How does a binder grip a site where greasy phenylalanine and methionine side chains lie among polar groups? Burying hydrocarbon is favorable, but the shapes must match, and any polar group that loses its water needs a new partner. That is the problem posed by our target, a bacterial SCP2 domain-containing protein, and we approach it through a ranked series of nanobody variants. Nobody has measured binding here: every structure and every effect is a computational prediction.

The target sequence is: MATFNDLKSGLETAFVPEGAEGVEATIQINIEDLTNFYVDINDGNLTVEEGEHADPGLTLTFDSQETMEKVFSGDQQAAMGAFMQGKVKFSGDMGLGQKLGSVFKAPE

The starting nanobody is: EVQLVESGGGLVQPGGSLTLSCAASGSISDFYVLAWYRQAPGKKRELVAGILIFLPPVYMDSVKGRFTISRDNAKNSVYLQMNSLRAEDTAVYYCAAKRSDPSDPWKELVYWGQGTLVTVSS

Predicted structure:
């Protein structure tokens, strides 16, 4: 079981500053078996804080850490499966959601 | 509620092409999953292609390079361009869409069309 600090380090490693230029967004990420945290992206800068943001632009809720890891693994089939099985829930700004694909790289 | 209606199915020879259309009765701009599934006689329904929020389009291995999924938000439509069709592509094709309930983020709304038959035969 990972800690919040492990998740934060993973996001910092996957972050692509040049893909986040001109992006200003707050993303609430909830992992039902672990922790809730939010990601703040401000023009190439990333901040990750544990807890709940009062007004995020979008919210992603994963039923588990394993599901979150599958979605961000770069395995498109696994990500599709997670969404269709209801293991990932999405609400908020679809435009911001679409920008996330350039902000974080898949693990190699 | 949103209704999905597929069209464009029919009989085609191997190597031929078809374009399937899925017309929605309302806006599709807030759907985070748009997908095509198919079900051949005696088989389980299987994912063919999907459009996911923040990821590139997804395809099953057997259709990669032959099928292309696309969306047109202005026409509230989803398309599946099918090229180089094979006998094993014979199936009923279903359009599917998923969004969250705006009033309850824990409630998912899933919509399915009635299907359109594609037959690939000499």
């Amino acid at each position: 079981m990972a800690t919040f600090n492990d998740l934060k380090s993973g996001l910092e490693t996957a972050f692509v500053p040049e893909g986040a230029e001109g992006v200003e967004a707050t993303i609430q990420i909830n992992i039902e078996d672990l922790t809730n945290f939010y990601v703040d992206i401000n023009d190439g800068n990333l901040t990750v804080e544990e807890g709940e943001h009062a007004d995020p632009g979008l919210t992603l809720t994963f039923d588990s850490q394993e599901t979150m890891e599958k979605v961000f693994s770069g395995d498109q089939q696994a990500a599709m499966g997670a969404f269709m099985q209801g293991k990932v829930k999405f609400s908020g700004d679809m435009g911001l959601g679409q920008k996330l694909g350039s902000v974080f790289k898949a693990p190699e | 509620e949103v209704q999905l209606v597929e069209s464009g199915g029919g009989l085609v020879q191997p190597g031929g092409s078809l374009t399937l259309s899925c017309a929605a009765s309302g806006s599709i701009s807030d759907f985070y999953v748009l997908a095509w599934y198919r079900q051949a006689p005696g088989k389980k329904r299987e994912l063919v292609a999907g459009i996911l929020i923040f990821l590139p389009p997804v395809y099953m291995d057997s259709v990669k390079g032959r099928f292309t999924i696309s969306r047109d938000n202005a026409k509230n439509s989803v398309y599946l361009q099918m090229n180089s069709l094979r006998a094993e592509d014979t199936a009923v094709y279903y359009c599917a869409a998923k969004r969250s309930d705006p009033s309850d983020p824990w409630k998912e709304l899933v919509y399915w069309g009635q299907g359109t038959l594609v037959t690939v035969s000499s």

Numbering runs sequentially along each chain, without an antibody scheme. At the start, the binder's CDR1 and CDR2 loops lie against a largely helical surface that includes target M80 and F83, while CDR3 reaches the strand carrying target K89 and F90. We compare each mutant with the best design so far, the current lead.

## Mutant 1: S29D

The predicted interface with S29D is about as good as that of the starting design. This CDR1 position only grazes target M94, whether it holds serine or aspartate, so the new charge probably stays in water. We keep serine.

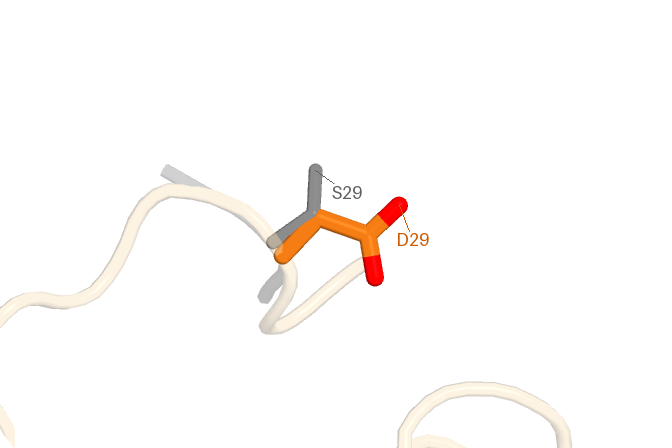
S29D, with the old side chain gray and the new one orange; target residues, blue in the close-ups, are too distant to be drawn here. Only one of the repeated predictions is pictured each time, with dashes for its possible hydrogen bonds; the text counts only contacts that most of the models share.

## Mutant 2: P57I

With P57I, predicted binding goes up, and this becomes the current lead. Proline and isoleucine at this CDR2 position both just brush target Q76, so the contacts do not explain the gain. Removing the proline ring may let the loop settle more comfortably.

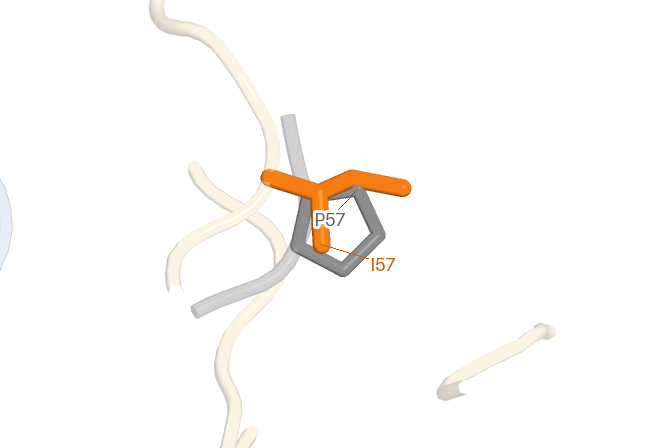
P57I, with no target residue near enough to be drawn.

## Mutant 3: Y32D

If you make Y32D, binding is predicted to go down. The CDR1 tyrosine rests against target F83 and F90, whereas aspartate only skims those rings and M94. The likely cost is trading a broad aromatic face for a short, charged group beside nonpolar residues. Tyrosine stays.

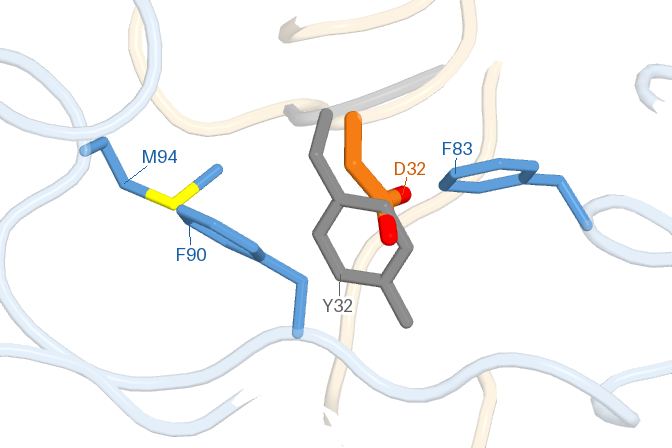
Y32D beside target F83, F90 and M94.

## Mutant 4: G50S

Should G50S be adopted, we expect the target to be held far more weakly. This CDR2 glycine lies just within reach of target M80, and with serine the complex has no reliable predicted arrangement. Perhaps there is no room for a side chain, or the backbone needs glycine's freedom. We keep glycine.

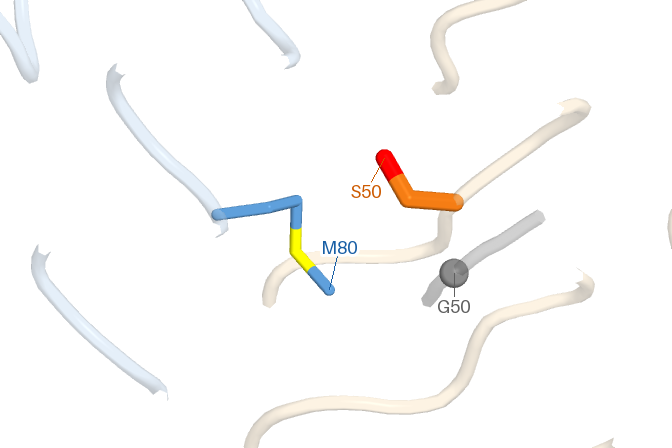
G50S beside target M80.

## Mutant 5: G50R+I53V

The variant G50R+I53V shows a large loss in predicted affinity. In the current lead's CDR2, G50 sits near target M80, and I53 nestles against target F90, M94, G97 and Q98. The mutant cannot be placed on the target with confidence. The serine result makes arginine a plausible culprit, but we cannot separate the two replacements, and neither is kept.

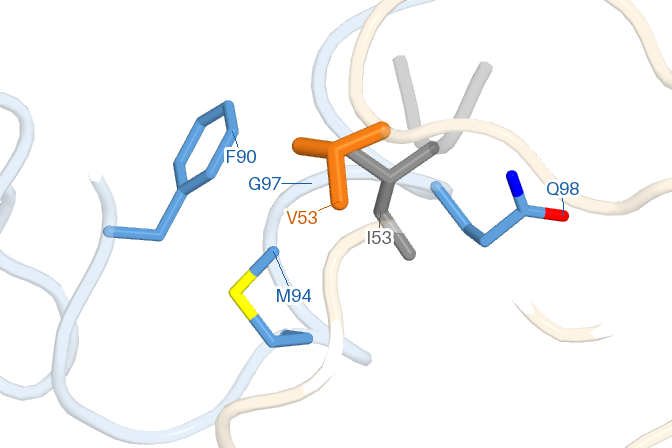
The I53V replacement with target F90, M94, G97 and Q98.

## Mutant 6: L55I

What L55I does to predicted binding is weaken it. Leucine in this CDR2 position leans on target F72; isoleucine loses that contact and only grazes target V71 and A79. The two are isomers, which suggests that the position of the branch matters for reaching the ring. Leucine stays.

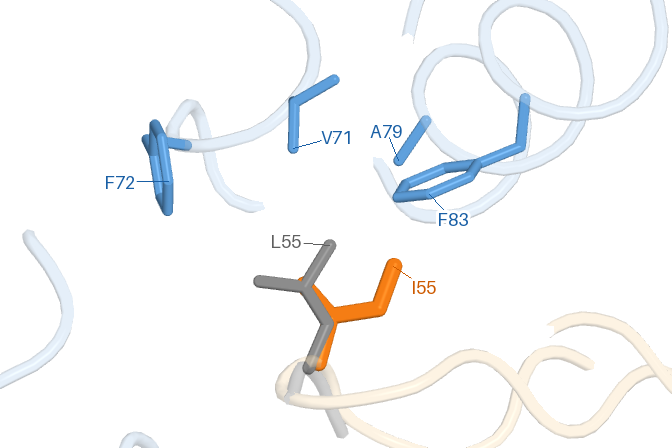
L55I among target V71, F72, A79 and F83.

## Mutant 7: I53T

The modelled interface with I53T is worse than that of the current lead. Threonine still meets target F90, G97 and Q98, but gives up isoleucine's contact with M94. A shorter side chain bearing a hydroxyl probably fills this largely nonpolar spot less well, and we keep isoleucine.

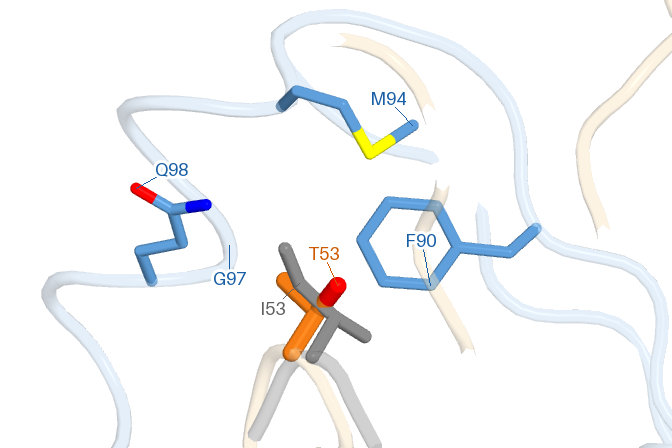
I53T with target F90, M94, G97 and Q98.

## Mutant 8: F54L

What happens with F54L is that predicted binding goes down. The CDR2 phenylalanine sits among target L60, F72 and F83. Leucine keeps L60 but exchanges both aromatic partners for target G97 and L100. Ring against ring appears to suit this pocket better, so phenylalanine stays.

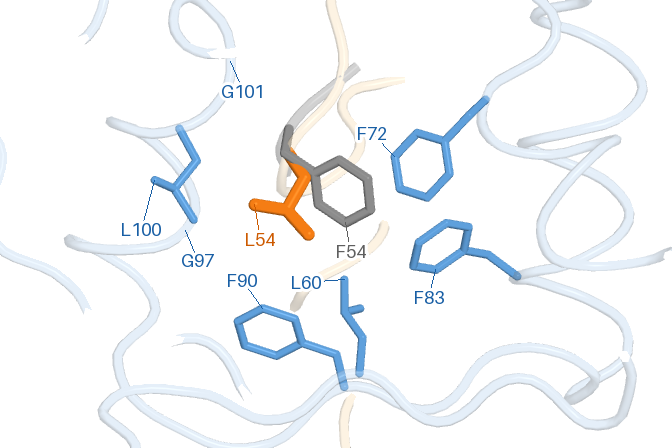
F54L amid target residues including L60, F72, F83, G97 and L100.

## Mutant 9: S29W

If you make S29W, computed binding stays about where it is. Tryptophan lies against target M94 and G95, where serine hardly reaches M94. Added contact at the rim apparently earns little, perhaps too little to repay immobilizing a large side chain. The current lead is unchanged.

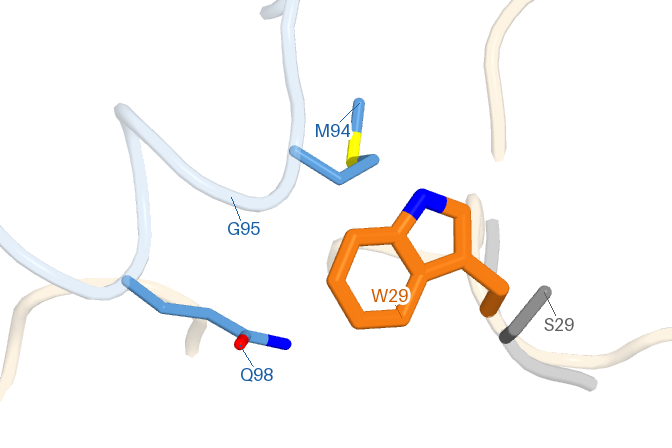
S29W beside target M94, G95 and Q98.

## Mutant 10: L55F

Should L55F be adopted, the target is predicted to be held more weakly. Phenylalanine keeps leucine's contact with target F72 and adds V71, but its binder neighbor F54 loses target F72 and picks up G97. The larger ring may disturb that neighbor's fit. Leucine, ahead of both alternatives, stays.

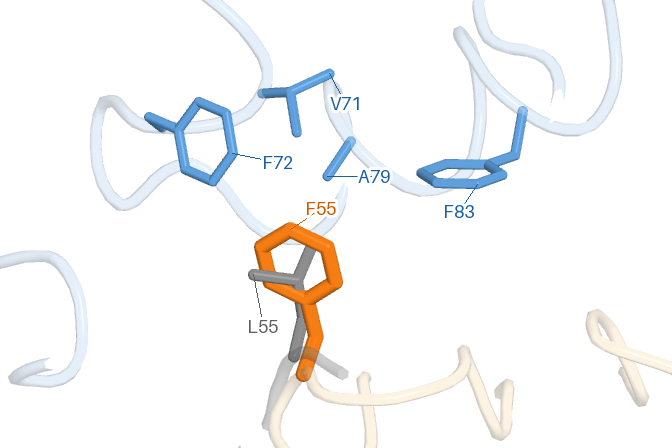
L55F among target V71, F72, A79 and F83.

## Mutant 11: K98Y

The variant K98Y brings a large predicted loss of affinity. In the current lead, this CDR3 lysine donates a hydrogen bond to the backbone of target F83. Tyrosine yields no trustworthy model of the complex, so we can only infer that a rigid ring substitutes poorly for a flexible chain tipped with an amine. We keep lysine.

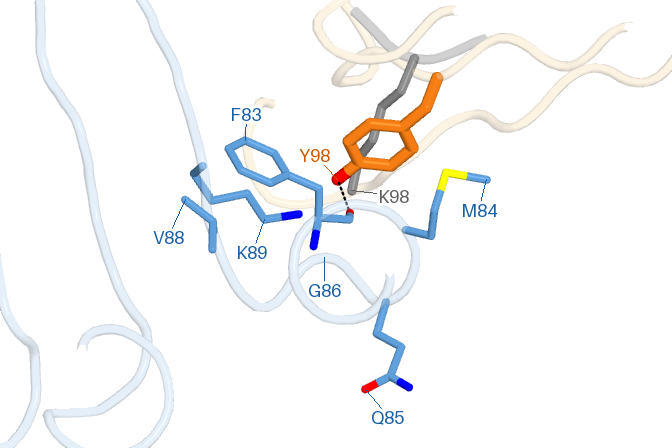
K98Y with target F83, M84, Q85, G86, V88 and K89.

## Mutant 12: W106N

What W106N does to modelled binding is strengthen it, giving us a new current lead. The CDR3 tryptophan only skims target N30, T59, T61 and K89, whereas asparagine forms a hydrogen bond to the K89 backbone.

Other contacts in the loop shift too. Binder K98 now rests on target M84 and bonds to its backbone, while binder S100 trades its hydrogen bond to the target F90 backbone for contact with S91. A small polar group seems to suit this strand better than a loosely placed ring.

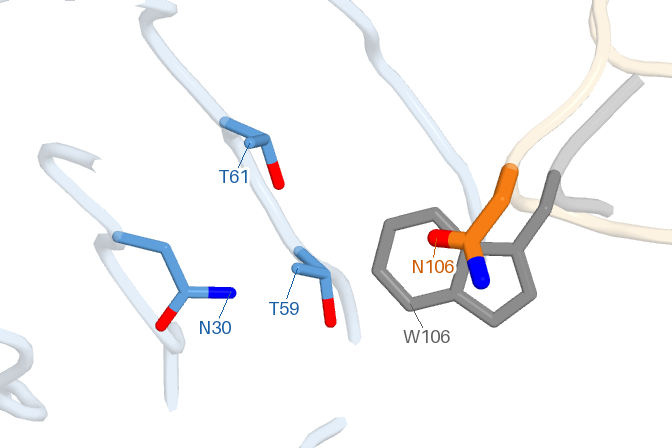
W106N near target N30, T59 and T61.

## Mutant 13: L52I

The predicted interface with L52I is roughly equal to that of the current lead. Either CDR2 side chain fits against target A79, M80 and F83. Elsewhere, binder F54 gains target F90, while binder Y37 and K98 lose their hold on target M84, changes that may offset each other. The current lead stands.

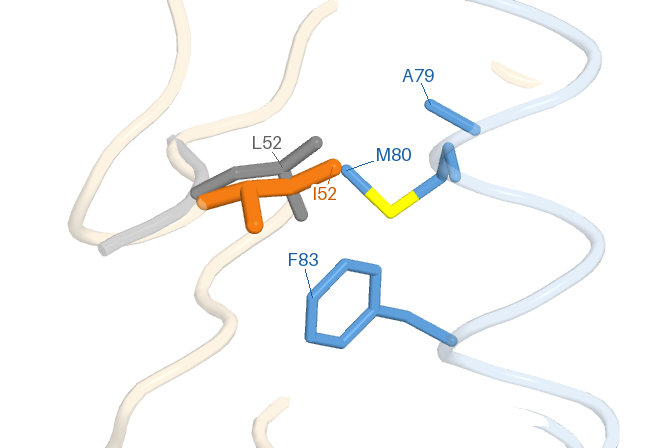
L52I against target A79, M80 and F83.

## Mutant 14: L52I+V110L

With L52I+V110L, predicted binding goes up, and both replacements enter the current lead. Binder position 52 keeps the same partners. In CDR3, leucine at 110 settles onto target M84, which valine scarcely reaches, although binder V33 loses its own M84 contact. Since L52I alone makes little difference, the longer reach of L110 probably supplies the gain, by itself or in concert with I52.

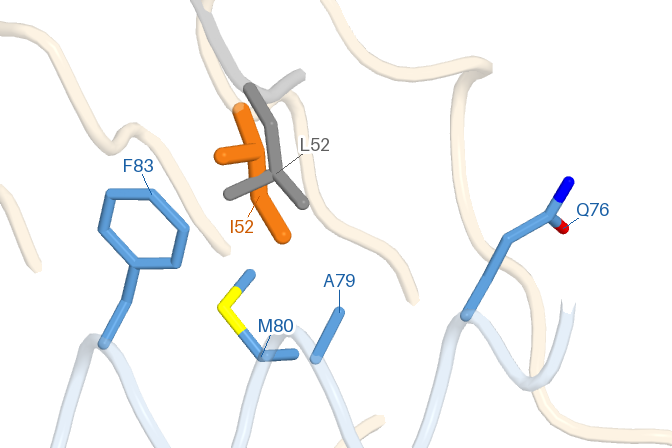
The L52I replacement of this pair, with target Q76, A79, M80 and F83.

## Mutant 15: I53L

If you make I53L, binding is expected to stay put. Leucine covers target F90, M94, G97 and Q98 as isoleucine does, though binder P56 slips away from target Q76. Taken with the threonine result, this suggests that size and nonpolar character matter more here than branching. We keep isoleucine.

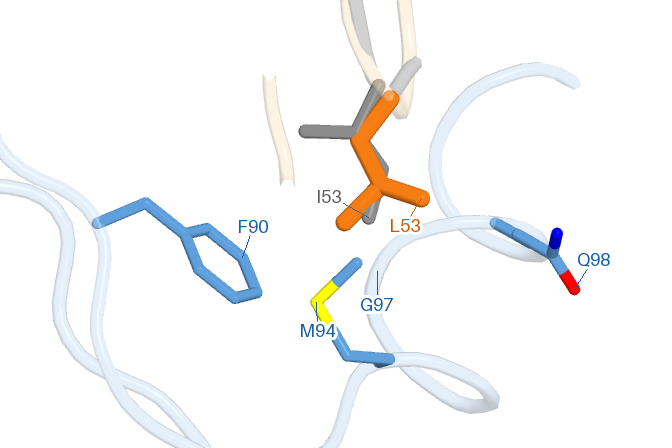
I53L with target F90, M94, G97 and Q98.

## Mutant 16: I52W

Should I52W be adopted, the predicted hold on the target becomes far weaker. Tryptophan retains target A79, M80 and F83, adds Q76, and makes a backbone hydrogen bond with Q98. Next door, binder I53 gains target F83 and a backbone bond to Q98, but loses its packing against G97 and Q98. The bulky ring may force CDR2 into a poorer fit despite the added contacts. Isoleucine stays.

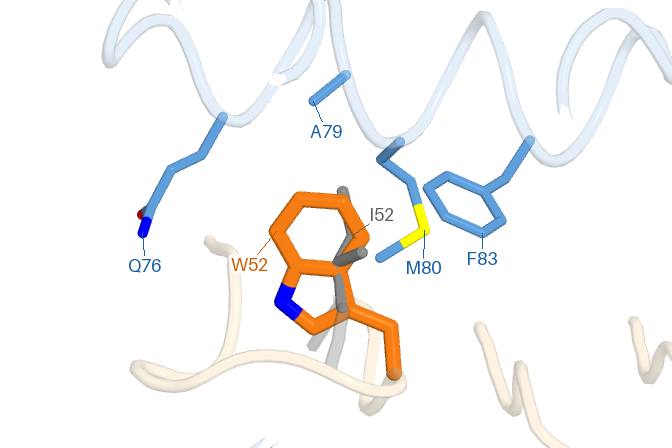
I52W against target Q76, A79, M80 and F83.

## Mutant 17: P56Q+K98R

The variant P56Q+K98R shows a large drop in predicted affinity. In CDR2, proline rests on target Q76, while glutamine finds no stable partner. In CDR3, arginine preserves lysine's hydrogen bonds to the backbone of target F83 and M84. Among other shifts, binder Y32 loses target M94. Losing proline, accommodating the larger arginine, or both could be responsible, and neither replacement is kept.

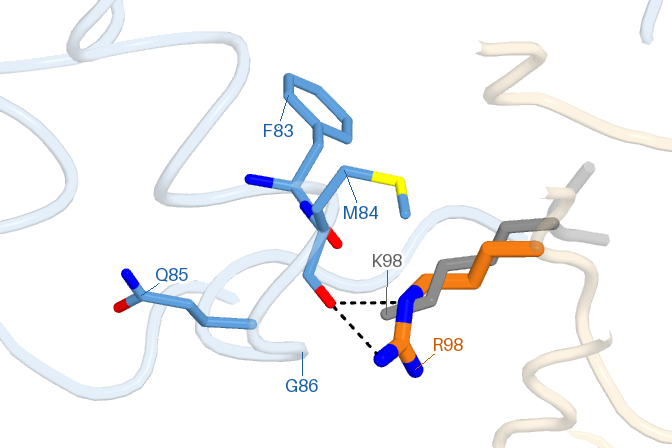
The K98R replacement with target F83, M84, Q85 and G86.

## What the target asks of a binder

The best design overall carries L52I+P57I+W106N+V110L. Its interface is modelled with confidence, and its predicted binding is far better than that of the start.

Its sequence is: EVQLVESGGGLVQPGGSLTLSCAASGSISDFYVLAWYRQAPGKKRELVAGIIIFLPIVYMDSVKGRFTISRDNAKNSVYLQMNSLRAEDTAVYYCAAKRSDPSDPNKELLYWGQGTLVTVSS

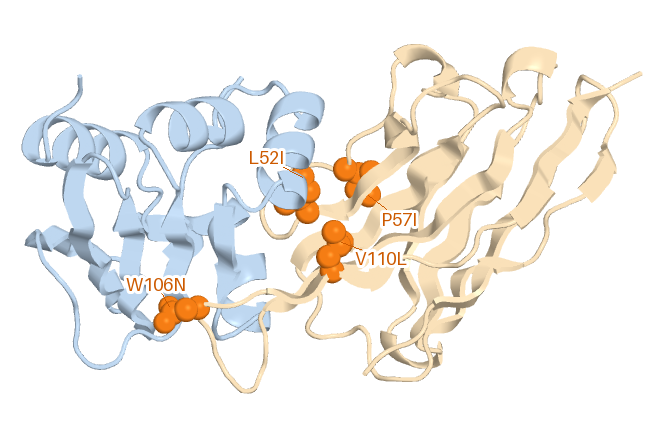
The whole final complex, with the target pale blue, the binder pale orange, and side chains that differ from the start as orange spheres.

The predictions favor a closely fitted nonpolar core. That means aromatic rings at binder positions 32 and 54 against the target's phenylalanines, leucine or isoleucine at 52 and 53, and leucine at 55. Binder V33, L47 and V58 cover target M80, while binder Y37, W112 and a leucine at 110 gather around target M84.

Around that core, they favor lysine at binder position 98, bonding to the backbone of target F83 and M84. They also prefer isoleucine to proline at binder position 57 and asparagine to tryptophan at 106, although neither is among the final design's main contacts. Binder position 29 appears tolerant of both charge and bulk.

The predictions argue against small polar residues at binder positions 32 and 53, against rings at 52, 55 and 98, and against making P56Q and K98R together. At binder position 50, where even serine is very costly, they favor keeping glycine.